User: An exposed tyrosine sits on a helix of my target, a DUF2004 domain-containing protein from Acinetobacter. How does a 64-residue minibinder meet that site?

The target is: MNKELSARAVLQQAAINSTHPFHNAILEFIQHHLDEIETSYWQKYFHTAQPSLIQVVEKLEFKSNTLPDDELDIEEMTYYENHLDFSLPDEISQYVICVVFEEDSIIDVCMES

The starting binder is: QNIKLSPAEKRFEEFRKFLKMLRKVKKIEDKELQKEAFEELLEEFKDSSSYKYYIHFGKKYLKQ

Predicted complex (target, then binder):
């Protein structure tokens, strides 16, 4: 399974459907950043001062893992494989949306810093 | 020199603490006491952003 593609699909579904279990995590992430980041950033990358949730989700960038390969045991490797981080373009923020897997299922979406 | 931890690094350091405690819980032979110890361990991490993962991971690790 391609976990990045699955995570992006779920984030998009959550962004467009307000009853989705992960909708509020996306809303929290976007509201936090709308309050903190200057309007010129939103105009530059999203062509609006007030992007929709789906507009933001579509431009999120996947953060590849930078783990020390030769020092992790199986539990630690499984942990890294099950946590996928996405960030706003241009490293404007240290916050990420983390999509959490358990095997092939997404069990959580949360904002982290 | 890495002075500031990324979100992923902070999250992983917390997991290592959880995993160390979980391994102690695994050594408990009495399954009812083990379950109680696991529930107490989870309570220590109830405010963690990884709390749901710890529930799933821990149950699988302890074979509950």
């Amino acid at each position: 399974m391609n976990k990045e593609l699955s995570a992006r699909a779920v984030l998009q579904q959550a962004a467009i459907n307000s009853t989705h279990p992960f909708h509020n995590a996306i809303l929290e992430f976007i509201q936090h950043h709308l309050d903190e980041i200057e309007t010129s950033y939103w105009q530059k990358y999203f062509h609006t001062a007030q992007p929709s949730l789906i507009q933001v989700v579509e431009k999120l960038e996947f953060k590849s893992n930078t783990l020390p390969d030769d020092e992790l045991d199986i539990e630690e490797m499984t942990y890294y494989e099950n946590h996928l981080d996405f960030s706003l373009p241009d490293e404007i923020s240290q916050y990420v949306i983390c999509v959490v897997f358990e095997e092939d299922s997404i069990i959580d979406v949360c904002m982290e810093s | 020199q890495n002075i500031k931890l990324s979100p992923a690094e902070k999250r992983f350091e917390e997991f290592r603490k959880f995993l160390k405690m979980l391994r102690k819980v695994k050594k408990i032979e009495d399954k009812e006491l083990q379950k109680e110890a696991f529930e107490e361990l989870l309570e220590e991490f109830k405010d963690s952003s990884s709390y749901k993962y710890y529930i799933h991971f821990g149950k699988k690790y302890l074979k509950q």

Model: The binder lays its first and third helices around that residue, the target's Tyr79. Nearby, the target offers acidic Glu75 and Glu76 on the same helix, and strands bearing His83, Asp85 and Glu112. All structures and outcomes here are model predictions, so experiments might find otherwise.

User: What does F15R do, in the binder's first helix?

Model: It is predicted to be very harmful. Phe15 rests against the target's Glu75, Glu76 and Tyr79, and with arginine no reliable complex emerges. The glutamates might seem to invite a positive charge, but the position probably needs a ring to cover their carbon stems and the tyrosine.

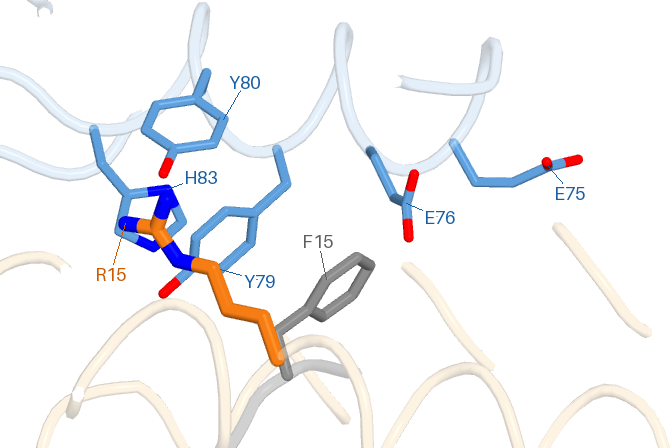
F15R overlaid on the earlier complex near Glu75, Glu76 and Tyr79, with the old side chain gray, the new one orange and target residues blue. The close-ups each come from a single predicted structure, whose polar contacts are dashed; a bond that most other predictions lack is treated as absent in the text.

User: And Y53W, in the third helix?

Model: This mutation is predicted to be harmful. Tyr53 lies against the target's Tyr79, Asn82, His83 and Val100, hydrogen bonding to Asn82. Tryptophan touches all of these plus Thr78, and bonds to the Phe101 backbone instead. The binder's Ser49 stops packing against Glu112, so the larger ring may disturb the neighboring fit.

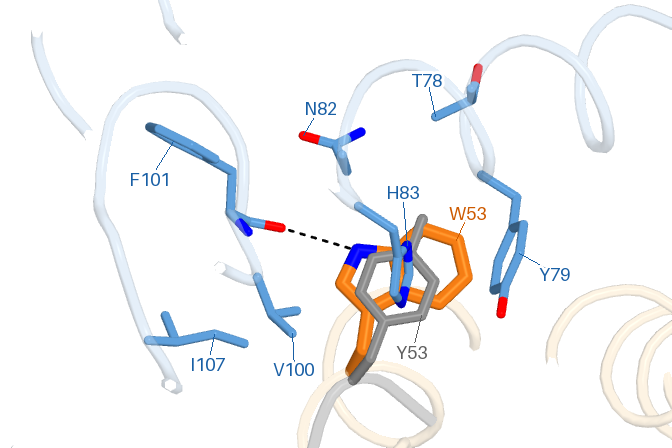
Y53W among the target's Thr78, Tyr79, Asn82, His83, Val100 and Phe101.

User: How does R11W fare, back in the first helix?

Model: The prediction is that it is severely harmful. Arg11 forms salt bridges with the target's Asp85 and Glu112, leans on Tyr79 and His83, and hydrogen bonds to Tyr79. Tryptophan offers bulk without charge, and the mutant has no dependable binding arrangement.

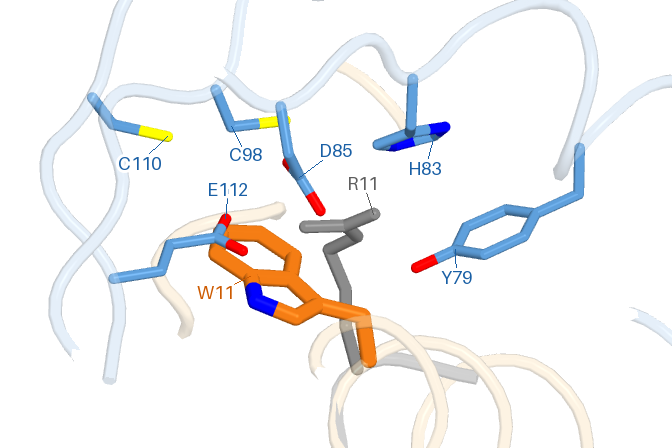
R11W overlaid on the earlier complex near the target's Tyr79, His83, Asp85 and Glu112.

User: What about R11Q?

Model: Glutamine is also predicted to be very harmful. The binder's backbone still bonds to the target's Tyr79, and Gln11 touches Glu112, but both salt bridges vanish, as does Ser49's packing on Glu112. Polarity alone apparently cannot replace arginine's charge and reach.

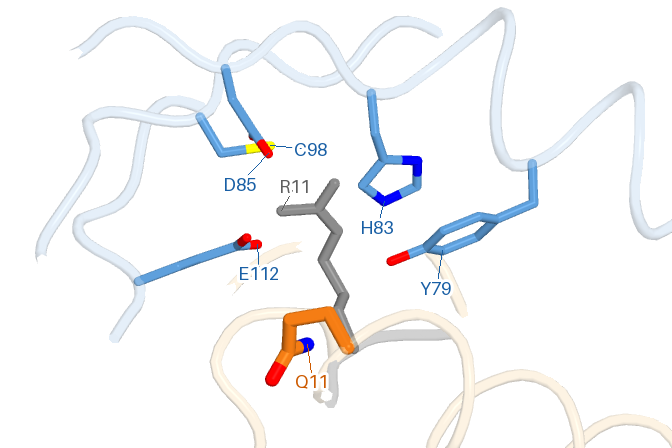
R11Q beside the target's Tyr79, Asp85 and Glu112.

User: What happens next door with F12M?

Model: F12M is predicted to be helpful and becomes the running best. Methionine meets the same target residues as phenylalanine: Leu72, Glu76, Tyr79 and Tyr80. Elsewhere, the binder's Arg11 loses its side-chain bond to Tyr79 but packs against Glu112, Arg16 settles against Glu76, and Ser50 bonds to Tyr79. A flexible hydrophobic chain may let these neighbors seat better than a rigid ring does.

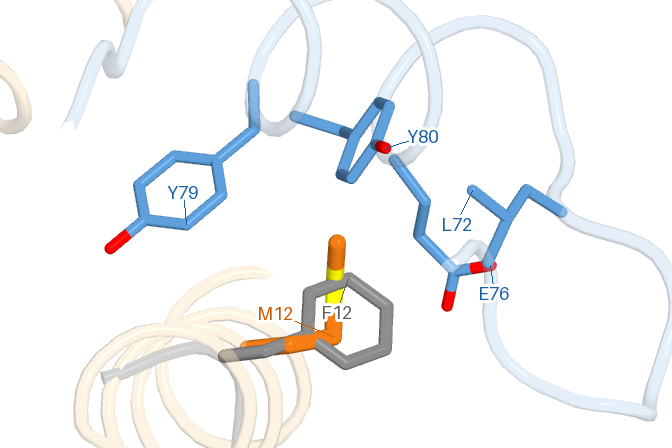
F12M against the target's Leu72, Glu76, Tyr79 and Tyr80.

User: With Met12 in place, what does F15Y do?

Model: It is predicted to be harmless, with no real gain, so Phe15 stays. Tyrosine keeps the contacts with the target's Glu75, Glu76 and Tyr79 and adds a hydrogen bond to the Glu75 backbone. Together with the arginine mutant, this suggests that the ring is what matters.

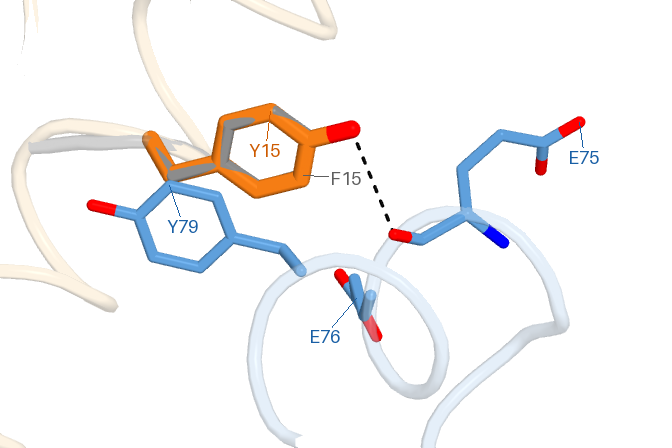
F15Y beside the target's Glu75, Glu76 and Tyr79.

User: And K4N, in the binder's opening loop?

Model: The predicted effect is neutral, and lysine is kept. Lys4 only grazes the target's Gln94, while asparagine makes no lasting contact, so there is probably little to lose at this edge.

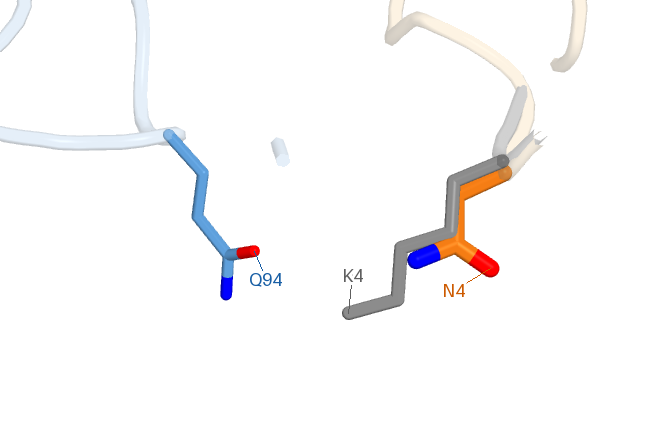
K4N near the target's Gln94.

User: How about R11D?

Model: Aspartate is predicted to be extremely harmful. Arginine's salt bridges and its packing against the target's Tyr79, His83, Cys98 and Glu112 give way to no credible complex. A short acidic side chain facing Asp85 and Glu112 would be expected to repel both.

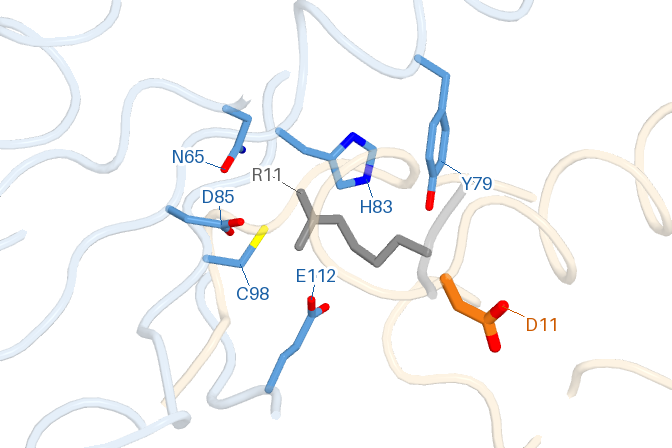
R11D overlaid on the earlier complex near the target's His83, Asp85, Cys98 and Glu112.

User: What comes of S50Q, in the loop before the third helix?

Model: This one is predicted to be helpful, and the running best now carries F12M+S50Q. Serine hydrogen bonds to the target's Tyr79, whereas the longer glutamine reaches His83 and Glu112. The binder's Tyr53 also bonds to Asn82, though Arg11's backbone bond to Tyr79 and Lys60's salt bridge with Glu102 are lost. Reaching the strands may contribute to the gain.

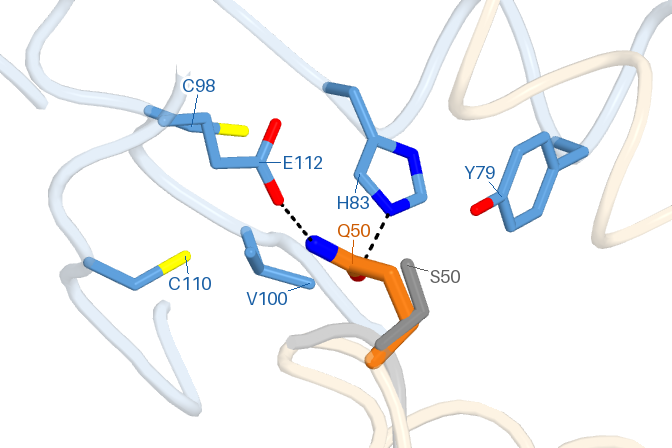
S50Q near the target's Tyr79, His83 and Glu112.

User: What about reversing a charge in the first helix with E9R?

Model: E9R is predicted to be harmless but brings no advantage, so it is left out. Glu9 brushes the target's Leu67 and Pro68, and arginine brushes Pro68 and Asp69. Even on this acidic target, a positive charge seems to add little without a close partner.

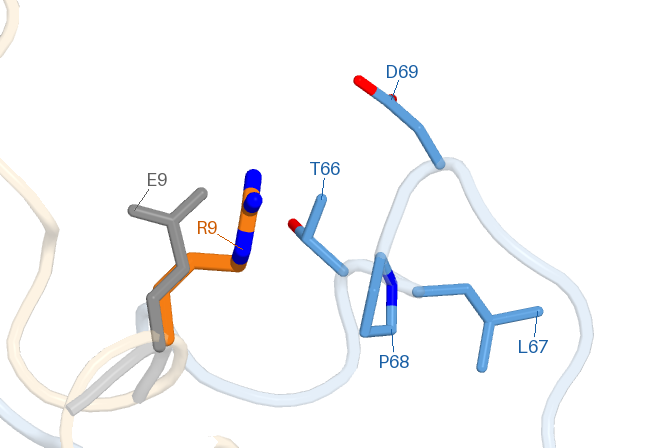
E9R beside the target's Leu67, Pro68 and Asp69.

User: And R11I?

Model: The mutation is predicted to be highly harmful. Isoleucine might imitate some of arginine's packing around the target's Tyr79 and His83, but it cannot pair with Asp85 or Glu112. The mutant finds no convincing placement on the target.

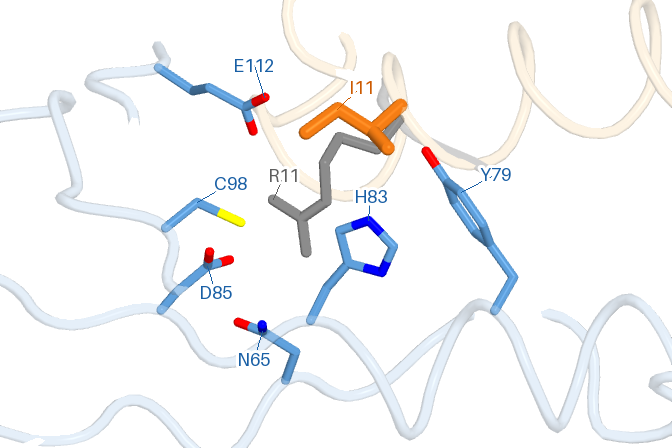
R11I overlaid on the earlier complex near the target's Tyr79, His83, Asp85 and Glu112.

User: What does P7V do, early in the first helix?

Model: Valine is predicted to be harmless, no better than the proline, which remains. Pro7 touches the target's Val96, Glu112 and Ser113, and valine keeps the last two. The binder also loses packing from Ala8 to Asn65, Lys10 to Ser113 and Arg11 to Cys98, so these contacts look dispensable.

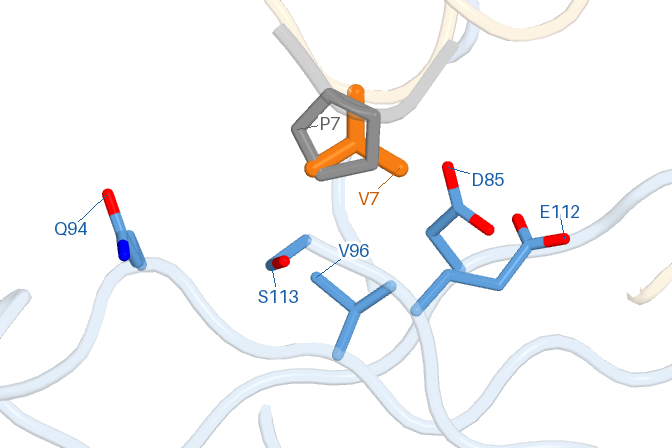
P7V near the target's Val96, Glu112 and Ser113.

User: How does Y53N turn out?

Model: It is predicted to be harmful. Asparagine gives up tyrosine's bond to the target's Asn82 and only skims Tyr79, His83, Val100 and Ile107. The binder's Gln50 gains a bond to Tyr79 and Lys60 a salt bridge with Glu102, but Pro7 and Arg11 stop packing against Glu112, and Met12 against Tyr79. A polar amide without a partner may suit this partly hydrophobic patch poorly.

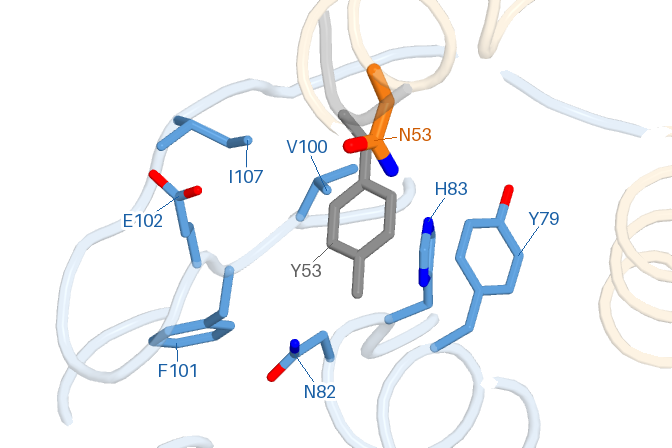
Y53N facing the target's Tyr79, Asn82, His83, Val100 and Ile107.

User: And Y53A?

Model: Alanine is predicted to be helpful, making F12M+S50Q+Y53A the running best. Of tyrosine's broad contacts, it keeps only the target's Tyr79. The binder's Pro7, Arg11 and Met12 lose the same packing as with asparagine, and Gln50 gains the same bond, but here Phe57 also reaches Tyr79. Perhaps a small, nonpolar, helix-favoring residue lets the third helix close around that ring, which tryptophan and asparagine may not.

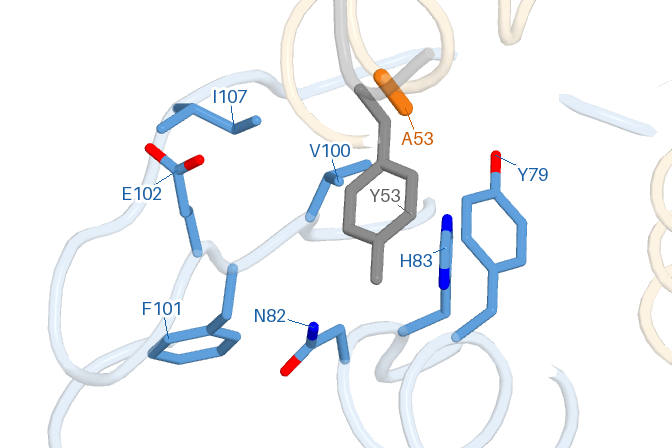
Y53A facing the target's Tyr79, Asn82, His83 and Val100.

User: What about L19P, farther along the first helix?

Model: Proline there is predicted to be very harmful. Leu19 rests on the target's Glu75, and proline has no stable contact. The binder's Arg23 loses its salt bridge with Asp73, Gln50 and Ala53 lose their hold on Tyr79, and Phe57 and Lys60 pick up packing around Glu102. Proline lacks the backbone hydrogen a helix needs, so it probably distorts the helix and shifts the interface.

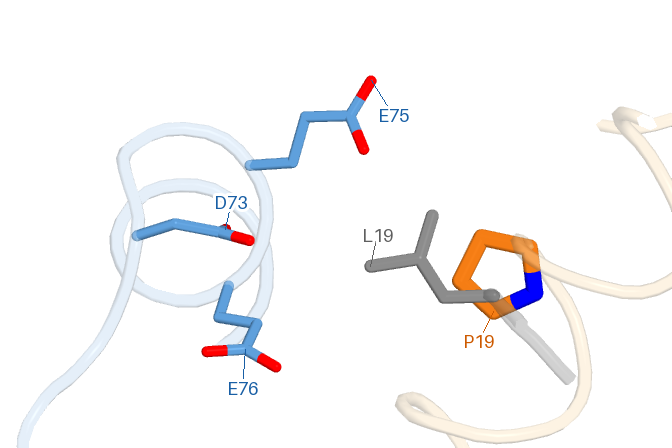
L19P near the target's Asp73, Glu75 and Glu76.

User: What is the effect of K52R, in the third helix?

Model: The swap is predicted to be harmless, with nothing gained, and Lys52 stays. Both residues lie against the target's Asp108 and form a salt bridge with it, so either long, positive side chain seems to serve.

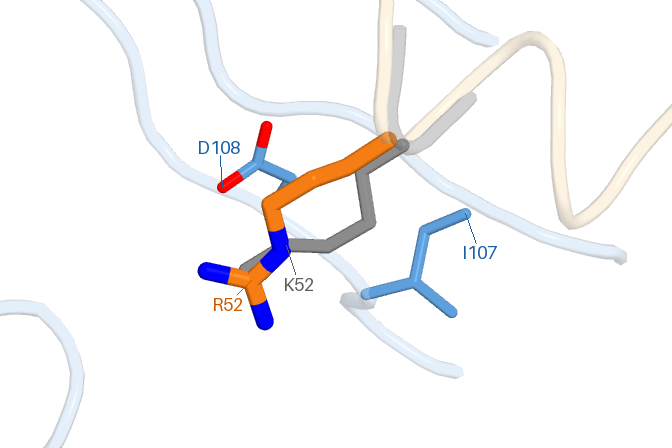
K52R beside the target's Ile107 and Asp108.

User: How does R11H do?

Model: Histidine is predicted to be strongly harmful. It touches the target's Cys98 and hydrogen bonds to Glu112, but lacks arginine's salt bridges and its packing with Tyr79 and His83. The binder's Ser49 and Ala53 lose packing too. Shorter and mostly uncharged, histidine probably cannot span Asp85 and Glu112.

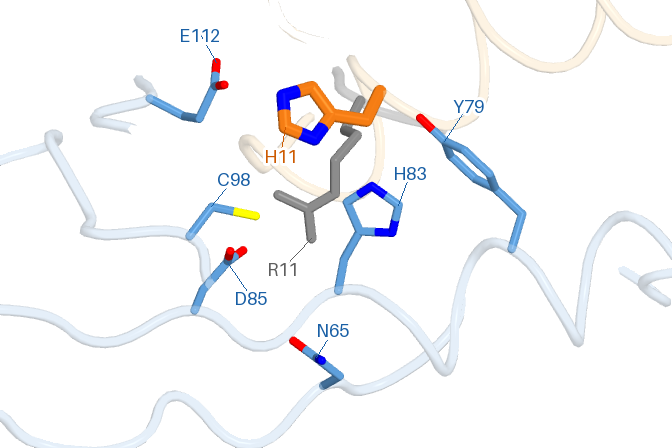
R11H among the target's His83, Asp85, Cys98 and Glu112.

User: And Q50G?

Model: Glycine is predicted to be harmless, about level with the running best, which keeps Gln50. Glutamine hydrogen bonds to the target's Tyr79, His83 and Glu112, while glycine scarcely meets Tyr79. The contacts do not explain why losing those bonds costs so little, and this casts doubt on them as the reason glutamine improves on serine.

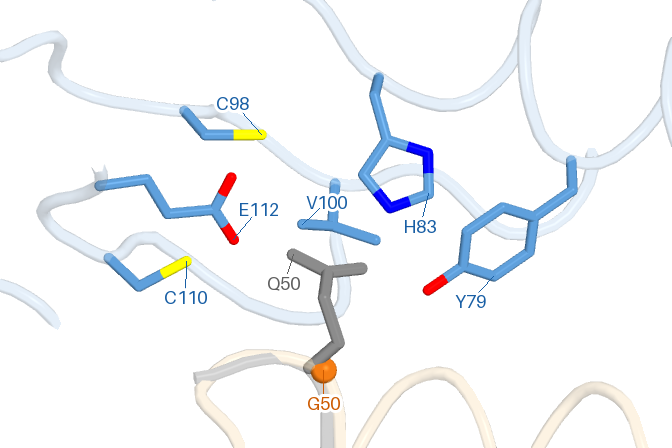
Q50G near the target's Tyr79, His83 and Glu112.

User: Which design comes out best overall?

Model: F12M+S50Q+Y53A does. It is predicted to be far better than the start, with a confidently modelled interface.

Its sequence is: QNIKLSPAEKRMEEFRKFLKMLRKVKKIEDKELQKEAFEELLEEFKDSSQYKAYIHFGKKYLKQ

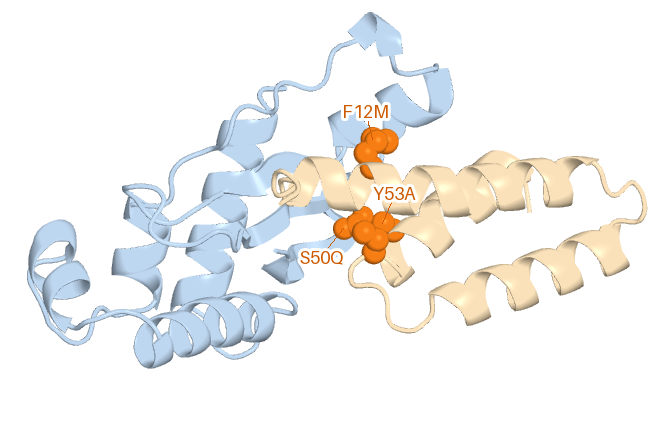
The final complex, with the target pale blue, the binder pale orange and the side chains that differ from the start as orange spheres.

User: So what does this target want from a binder?

Model: The predictions favor a binder that surrounds the target's Tyr79 and pairs positive charges with the acids around it. Above all, they favor arginine at binder position 11, bridging Asp85 and Glu112. The aromatic, polar, hydrophobic and acidic replacements tried there all fare far worse.

Against the target's helix, they favor flexible methionine at 12, a phenylalanine or tyrosine ring at 15, and leucine at 19. On the other side, alanine is preferred at 53, leaving Phe57 in touch with Tyr79. Glutamine beats serine at 50, although glycine does about as well as glutamine once Ala53 is present.

Lysine or arginine at 52 suits the target's Asp108. The binder's Arg16, Arg23 and Lys60 also form modelled salt bridges, but no mutant tests them directly. Positions 4, 7 and 9 tolerate the changes tried.

The predictions argue against replacing Arg11, putting arginine at 15, placing proline at 19, or using tryptophan or asparagine at 53. They also caution against judging a side chain by how much it touches, since at 53 small alanine outdoes both large rings.